Side-chain swaps in a nanobody designed against a Bacillales helix-turn-helix domain protein

The starting design is a 118-residue nanobody that lies across helices and loops of its target, a helix-turn-helix domain protein from Bacillales.

Target sequence: MNYSKLRGLRVSRKISLQEMADAIGLKTAGGYLRIETGENKLDAKHLPVIAKMFDIDLNDLTREIFFEDKVEQCSNKSYHSA

Starting nanobody: QVQLQESGGGLVQAGGSLRLSCAASAASSSLHLMGWYRQAPGKERAAAAAASIDGSTYAADSVKGRFTISRDNAKNTVYLQMNSLKPEDTAVYYCAAVRLSGTITQYWGQGTQVTVSS

Structure prediction before any mutation:
């Protein structure tokens, strides 16, 4: 999962980590930060709220997060070592 | 646990066509996004096309007008119609899908080789 797009979308809109945490019902900015870094999993129920915070439609948010136009090569994660 | 099965790859002459298919098995809920990435030799994997469950589609500029993505939601299957193929379209094409139910999950296929000869 490429959650680095969440950081870019948030920073460009000048939204703080605590504001995002409050919006999705987390207690701390650190809880939300760990979602952006991929350390915590993202629940789908939060996507509509996040899309509203970024003022974009849910389909565009989903495409930005999961189907970006550039993917890091992961040469050791698939069938290459078989 | 969703599994993606690709088919339809192969060798084709430049100017020809291929149709790729990717079927999702064991999906108990709808896959919100299904699509195709490709990785050419010596290049990074890049998105080619995607279709949302509501019928919205996305395509990379390099394939617009030549590739058409469609999906059959009843079969959890996505199709990539590839027309006017060029040697630079030679790549491994990977099916990918995203489920937006509970914890968000992304699935990858094994990849299918497409080779376009000049």
């Amino acid at each position: 999962m490429n959650y680095s797009k969440l950081r870019g979308l948030r920073v460009s809109r000048k939204i703080s980590l605590q504001e995002m945490a409050d919006a999705i019902g987390l207690k701390t900015a650190g809880g939300y930060l760990r979602i952006e870094t991929g350390e915590n999993k993202l629940d789908a129920k939060h996507l509509p709220v996040i899309a509203k915070m970024f003022d974009i439609d849910l389909n565009d948010l989903t495409r930005e997060i999961f189907f970006e136009d550039k993917v890091e090569q992961c040469s050791n994660k698939s069938y290459h070592s078989a | 646990q969703v599994q993606l099965q690709e088919s339809g790859g192969g060798l084709v002459q430049a100017g020809g066509s291929l149709r790729l298919s990717c079927a999702a098995s064991a999906a108990s809920s709808s896959l919100h996004l299904m699509g195709w990435y490709r990785q050419a030799p010596g290049k990074e994997r890049a998105a080619a096309a995607a279709a949302s469950i509501d019928g919205s589609t996305y395509a990379a500029d390099s394939v617009k007008g030549r590739f058409t993505i469609s999906r059959d939601n009843a079969k959890n299957t996505v199709y990539l119609q590839m027309n006017s193929l060029k040697p630079e379209d030679t790549a491994v094409y990977y099916c990918a899908a995203v489920r937006l139910s509970g914890t968000i999950t992304q699935y990858w296929g094994q990849g299918t080789q497409v080779t376009v000869s000049s």

Numbering is sequential along each chain and follows no antibody scheme. Residues are the binder's unless labelled as the target's. In CDR3, Gly102 and Ile104 form backbone hydrogen bonds with target Ala44 and Leu42, while the Ile104 side chain nestles against target Leu42, Leu47 and Phe66. Ala47 and Ala50 cover target Phe67, His32 and Asp54 hydrogen-bond to target Asn59, and Tyr58 leans on target Arg63. All structures and outcomes here are computed, not measured.

Round 1 introduces D54T and T103W, and predicted affinity improves over the starting design. In CDR3, Thr103 touches only target Lys41, whereas the broad tryptophan ring extends along target Lys41, Leu42 and Asp43. In CDR2, Thr54 gives up the aspartate's hydrogen bond to target Asn59, and His32 loses its own. The added packing may outweigh these losses, though neither swap is tested alone. Both enter the running best.

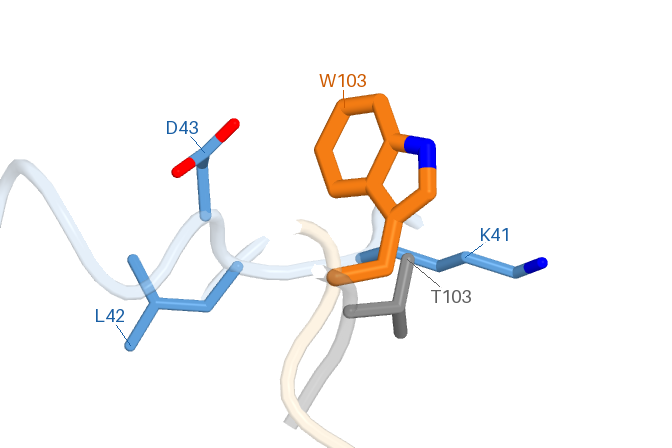
T103W beside target Lys41, Leu42 and Asp43, with the old side chain gray, the new one orange and the target's residues blue. Dashes in these pictures mark polar contacts in a single prediction; the description keeps to bonds found in a majority of the models.

Round 2 tries L100P and I104R, and the variant is predicted to bind far more weakly than the running best. Leu100 and Ile104 both cover target Leu47 and Phe66, but the variant cannot be placed reliably. Arginine would bring charge into a greasy patch, and proline could distort CDR3. Neither is kept.

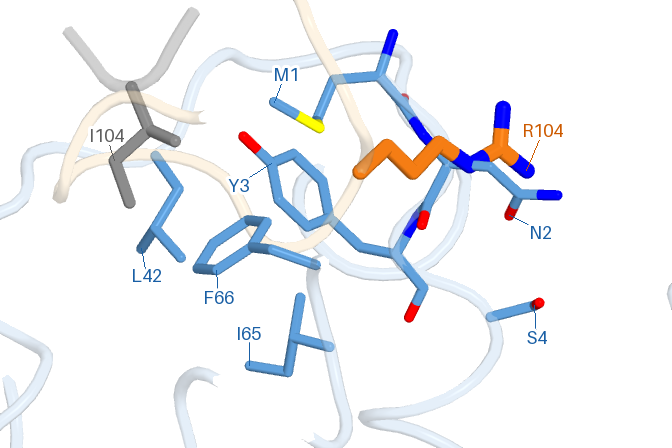
I104R laid onto the earlier design's pose, near target Tyr3, Leu42, Ile65 and Phe66.

Round 3 builds A50L and V98E into the running best, giving a much weaker predicted binder. Ala50 rests on target Phe67 and Val98 on target Phe66 beforehand, and no dependable arrangement emerges afterward. Burying a carboxylate against a phenyl ring is a plausible cost, although the larger leucine may contribute. Both are dropped.

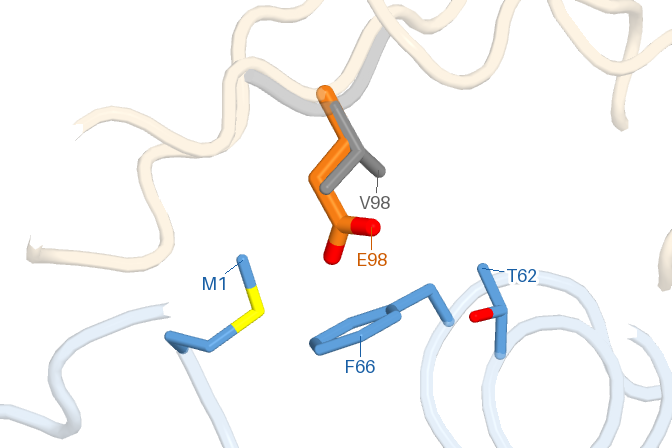
V98E overlaid on the earlier design's pose, with target Met1, Thr62 and Phe66.

In round 4, with W103T and I104V, computed affinity is roughly maintained. Thr103 again reaches only target Lys41. Valine, a carbon shorter than isoleucine, lets go of target Asp43 but preserves the backbone bond and the hydrophobic contacts, which may be what matters here. The running best is unchanged.

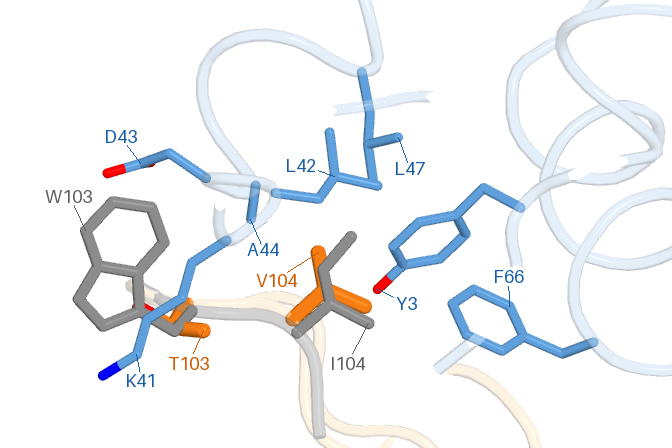
I104V and W103T among target Lys41, Leu42, Asp43, Ala44, Leu47 and Phe66.

Round 5 brings Y58H and G102N, and by the model's reckoning this is a weaker binder. Tyr58 had lain against target Arg63, and Gly102 had bonded to the backbone of target Ala44. The variant's placement is uncertain, so its contacts offer no explanation. A smaller ring or a less flexible CDR3 could be responsible, and the pair is discarded.

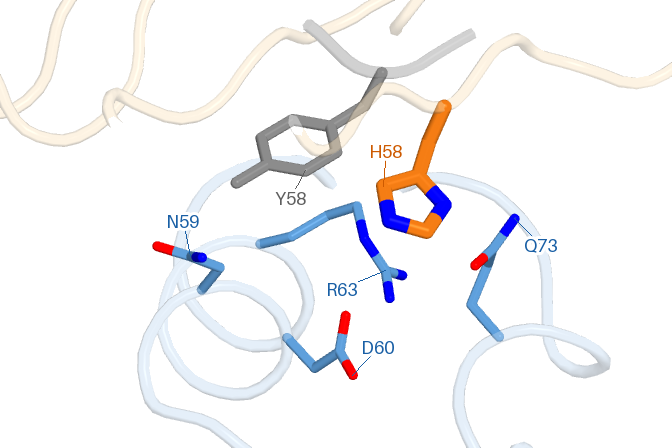
Y58H with target Asn59, Asp60, Arg63 and Gln73.

Round 6 sets A50M and T105Y against the running best, and the prediction is about equivalent. Methionine keeps alanine's contact with target Phe67, suggesting some room at position 50. Thr105 only grazes target Met1, whereas Tyr105 lies against target Lys41 and hydrogen-bonds to it. Gln106 meanwhile loses target Met1, perhaps offsetting the gain. Neither swap is adopted.

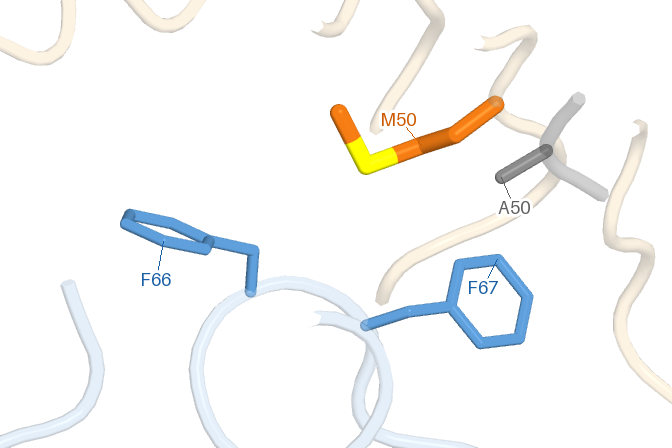
A50M next to target Phe66 and Phe67.

Round 7 combines S56K with I104V, and modelled affinity improves over the running best. Ser56 in CDR2 has no stable partner, but lysine forms salt bridges with target Asp57 and Asp60 and rests on target Asn59. Val104 keeps its backbone bond, and His32 regains its hydrogen bond to target Asn59. Matching a positive charge to this acidic patch is the likely benefit, though it is not isolated. Both swaps carry forward.

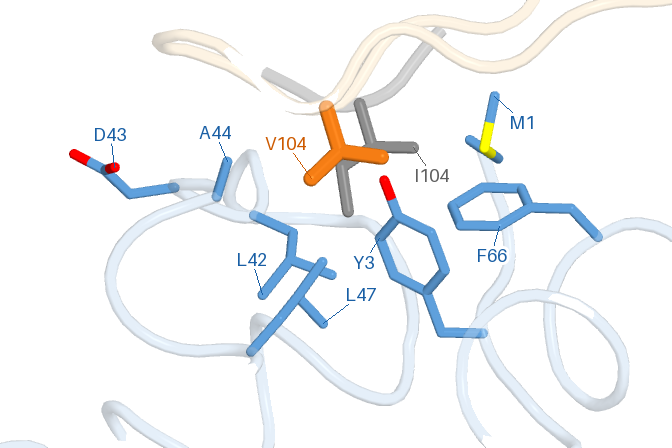
I104V surrounded by target Leu42, Asp43, Ala44, Leu47 and Phe66.

Round 8 makes K56T and W103T, and the variant is expected to bind more weakly than the running best. Thr56 trades the salt bridges for a hydrogen bond to target Asn59, and Thr103 releases target Leu42 and Asp43. Since W103T is tolerated alongside Val104 in round 4, the lost charge seems the likelier cause. Lys56 and Trp103 stay.

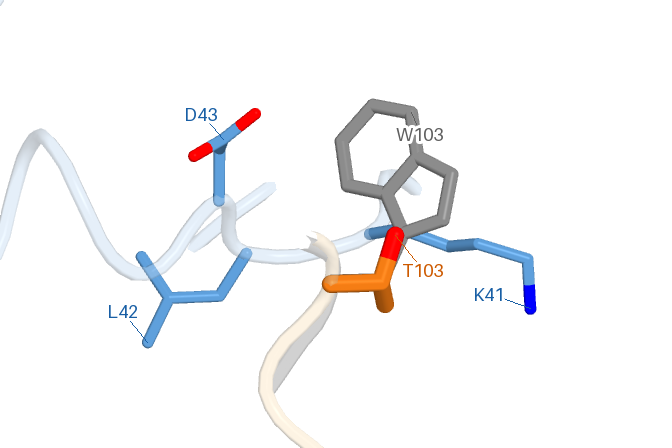
W103T alongside target Lys41, Leu42 and Asp43.

Round 9 builds H32F and Q106M into the running best, yielding the stronger predicted binder. In CDR1, phenylalanine gives up histidine's hydrogen bond and lies against target Leu58, Asn59 and Thr62. In CDR3, Gln106 merely brushes target Met1, Phe66 and Phe67, while methionine settles onto them. Both swaps plausibly bury more nonpolar surface, and framework Gly42 and Glu44 also gain backbone bonds to target Ser75 and Gln73. This becomes the running best.

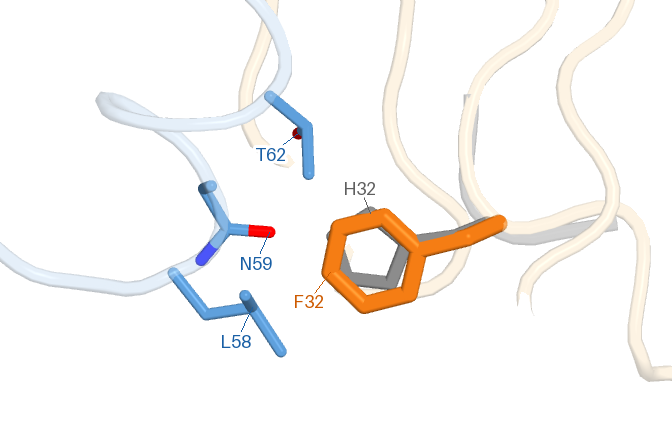
H32F against target Leu58, Asn59 and Thr62.

In round 10, with F32Q and Y58F, predicted affinity decreases sharply. Gln32 hydrogen-bonds to target Asn59 but loses the ring's packing. Tyr58 by now hydrogen-bonds to target Asp60 and to the backbone of target Asn59 and Asp60. Phenylalanine, lacking the hydroxyl, retains only the contact with target Arg63. Either loss could matter, and both swaps are rejected.

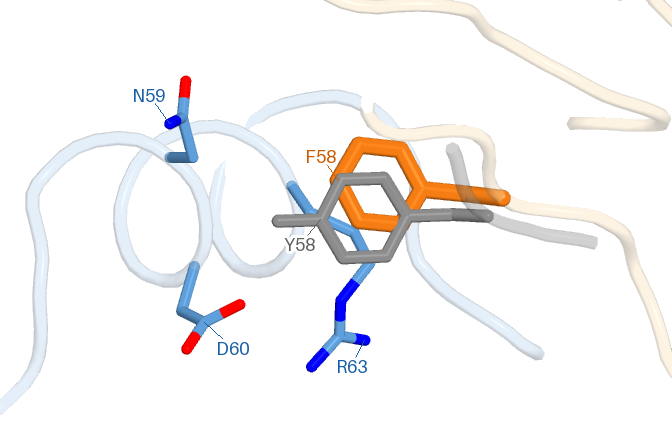
Y58F near target Asn59, Asp60 and Arg63.

Round 11 tests F32Y and L33I, which the model reckons a far weaker binder. Tyr32 keeps phenylalanine's contacts and adds a hydrogen bond to target Asn59. Ile33 still touches target Phe67 but exchanges target Thr62 for Arg63, and Met106 loses target Phe66. These modest changes do not readily explain so large a drop. The running best stands.

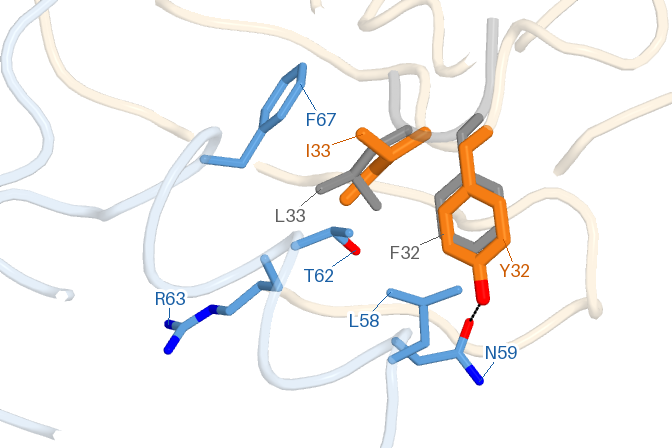
F32Y and L33I with target Leu58, Asn59, Thr62, Arg63 and Phe67.

Round 12 compares Y58W and G102L with the running best, and predicted binding is weaker. Trp58 preserves tyrosine's packing and its bond to target Asp60, but not the bonds to the target backbone. Leu102 still pairs with target Ala44. The missing hydroxyl, or strain from replacing glycine, may account for the result. Neither is retained.

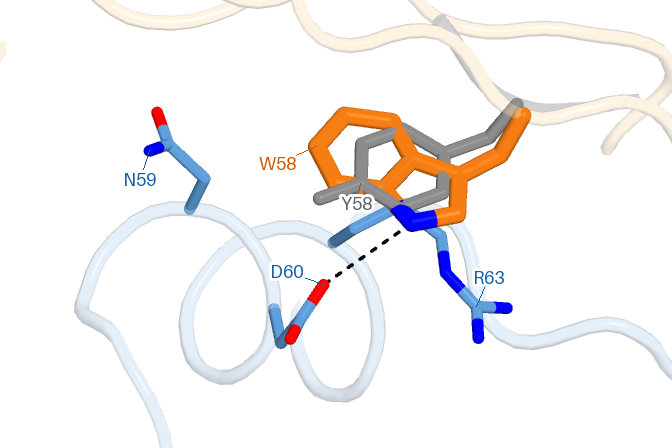
Y58W beside target Asn59, Asp60 and Arg63.

Round 13 pairs F32L with T105Y, and computed affinity is greatly diminished. Leu32 holds target Thr62 but not Leu58 or Asn59, and Lys56 and Tyr58 also stop packing against target Asn59. Position 105 has no lasting contact before or after. Leucine seems unable to cover the helix as the flat ring does, and the pair is set aside.

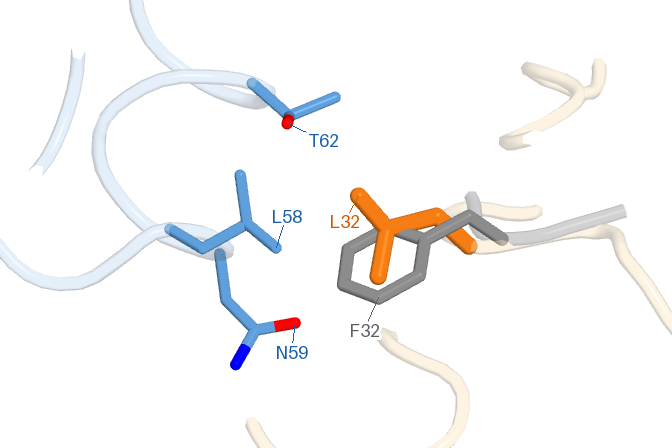
F32L facing target Leu58, Asn59 and Thr62.

Round 14 introduces S101N and V104F, and the variant is modelled to bind more weakly. Position 101 only skims the target in either form. Phe104 loses valine's backbone bond to target Leu42 and its packing against target Leu42, Ala44 and Phe66, suggesting that a ring fits poorly in this arrangement. Both swaps are dropped.

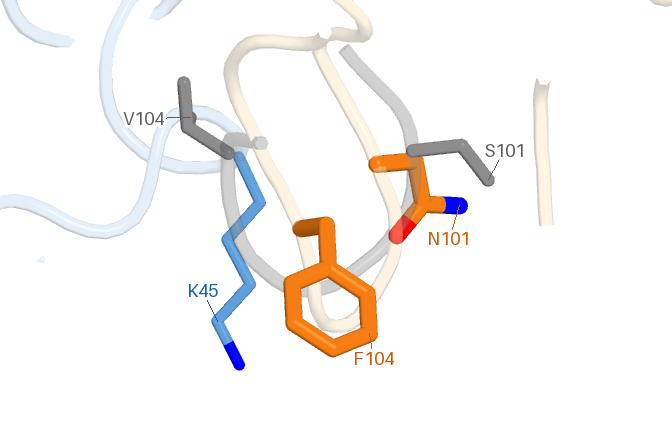
V104F and S101N with target Lys45, the old binder laid onto the new pose.

Round 15 builds F32Q and S101A into the running best, producing the weaker predicted binder. Gln32 bonds to target Asn59 and touches target Thr62, but leaves target Leu58. Ala101, like serine, hardly reaches target Ala44, so the missing ring is the more probable cause. Phe32 and Ser101 remain.

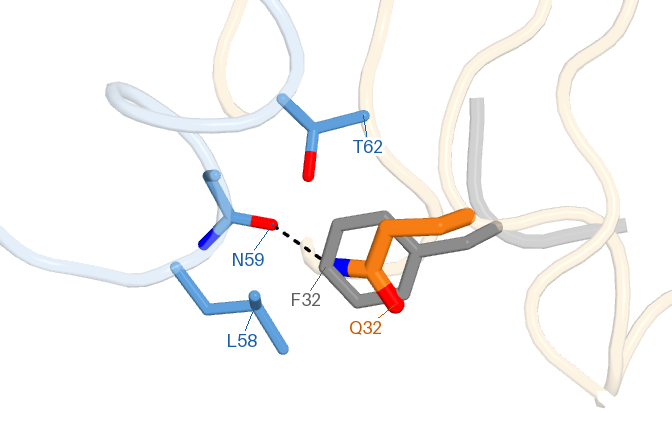
F32Q next to target Leu58, Asn59 and Thr62.

In round 16, with A59V and G102P, expected affinity decreases. Binder position 59 stays at the fringe of the interface. Pro102 lacks glycine's backbone bond to target Ala44 here, and Val104 loses that residue too, while gaining target Leu47. Rigid proline may alter how the loop seats. Neither swap advances.

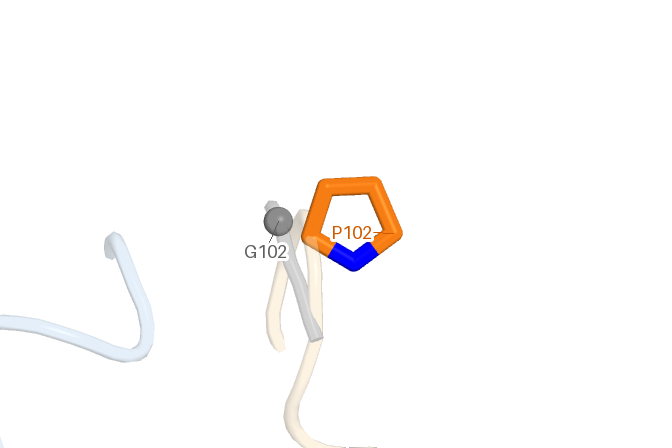
G102P, with no target residue close enough to be drawn.

Round 17 tries L100M and G102P, and by the model's estimate this is a much weaker binder. Methionine touches target Leu47 as leucine does, and this time Pro102 keeps the bond to target Ala44, so local contacts do not explain the result. Farther away, Arg38 loses a salt bridge with target Glu72, and Gly42 its bonds to target Ser75. The running best is kept.

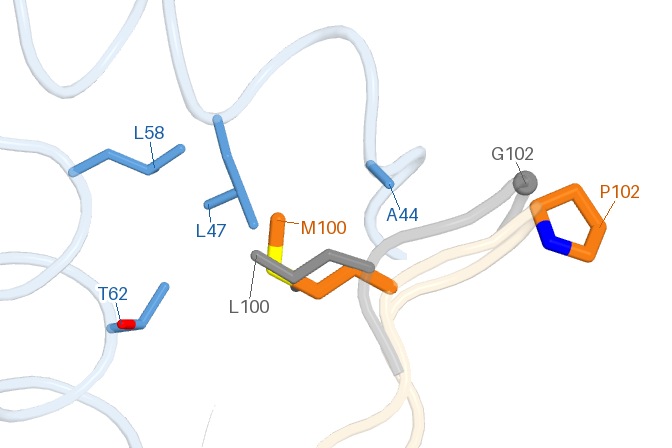
L100M and G102P with target Ala44, Leu47, Leu58 and Thr62.

Round 18 sets Y58Q and V104W against the running best, and predicted binding is far weaker. Trp104 keeps the backbone bond and reaches target Tyr3, Thr62 and Ile65, but leaves target Ala44 and Phe66 as the nanobody shifts. Gln58 loses tyrosine's hydrogen bonds and meets target Phe67 instead. The bulky indole may fit only by displacing the rest of the interface. Both are rejected.

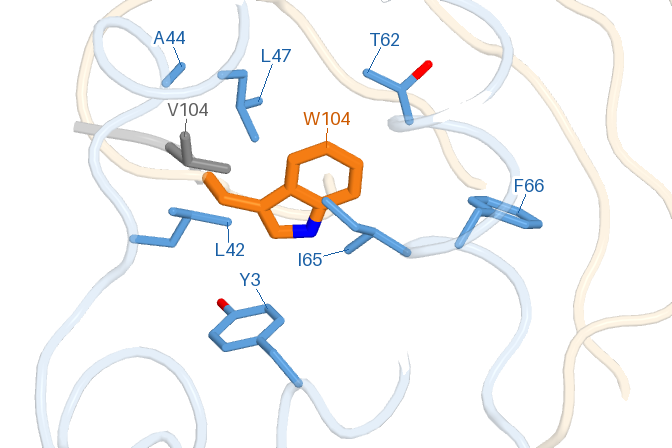
V104W among target Tyr3, Leu42, Leu47, Thr62, Ile65 and Phe66.

The best design overall comes from round 9 and carries H32F, D54T, S56K, T103W, I104V and Q106M. It is predicted to bind far better than the start, with moderate confidence in its modelled interface.

Final nanobody: QVQLQESGGGLVQAGGSLRLSCAASAASSSLFLMGWYRQAPGKERAAAAAASITGKTYAADSVKGRFTISRDNAKNTVYLQMNSLKPEDTAVYYCAAVRLSGWVTMYWGQGTQVTVSS

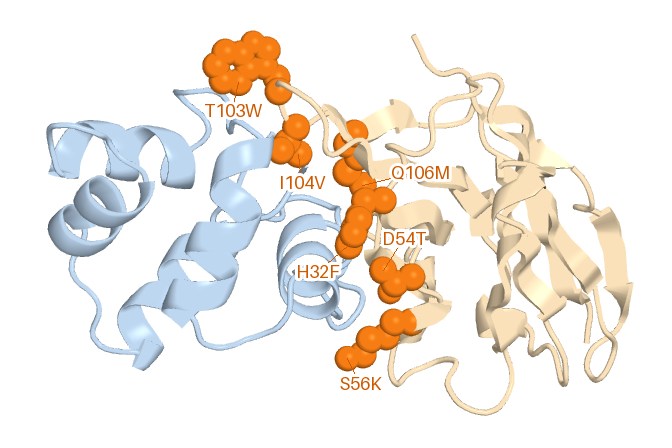
The whole final complex, with the target pale blue, the binder pale orange and the side chains that differ from the start as orange spheres.

Against this target, the predictions favor a CDR3 that pairs with the backbone of target Leu42 and Ala44, using glycine at 102 and valine or isoleucine at 104. Nonpolar Val98, Leu100 and Met106 cover the patch formed by target Met1, Leu47, Phe66 and Phe67, while Trp103 adds contact but appears less essential. Around target Asn59, the predictions favor phenylalanine at 32 beside Leu33, lysine at 56 facing target Asp57 and Asp60, and tyrosine at 58 for both its ring and its hydroxyl.

The predictions disfavor variants with charge at 98 or 104, an aromatic ring at 104, proline at 100 or 102, or the tested replacements for Phe32, Tyr58 and Gly102. Because the swaps come in pairs, these preferences for single positions remain inferences.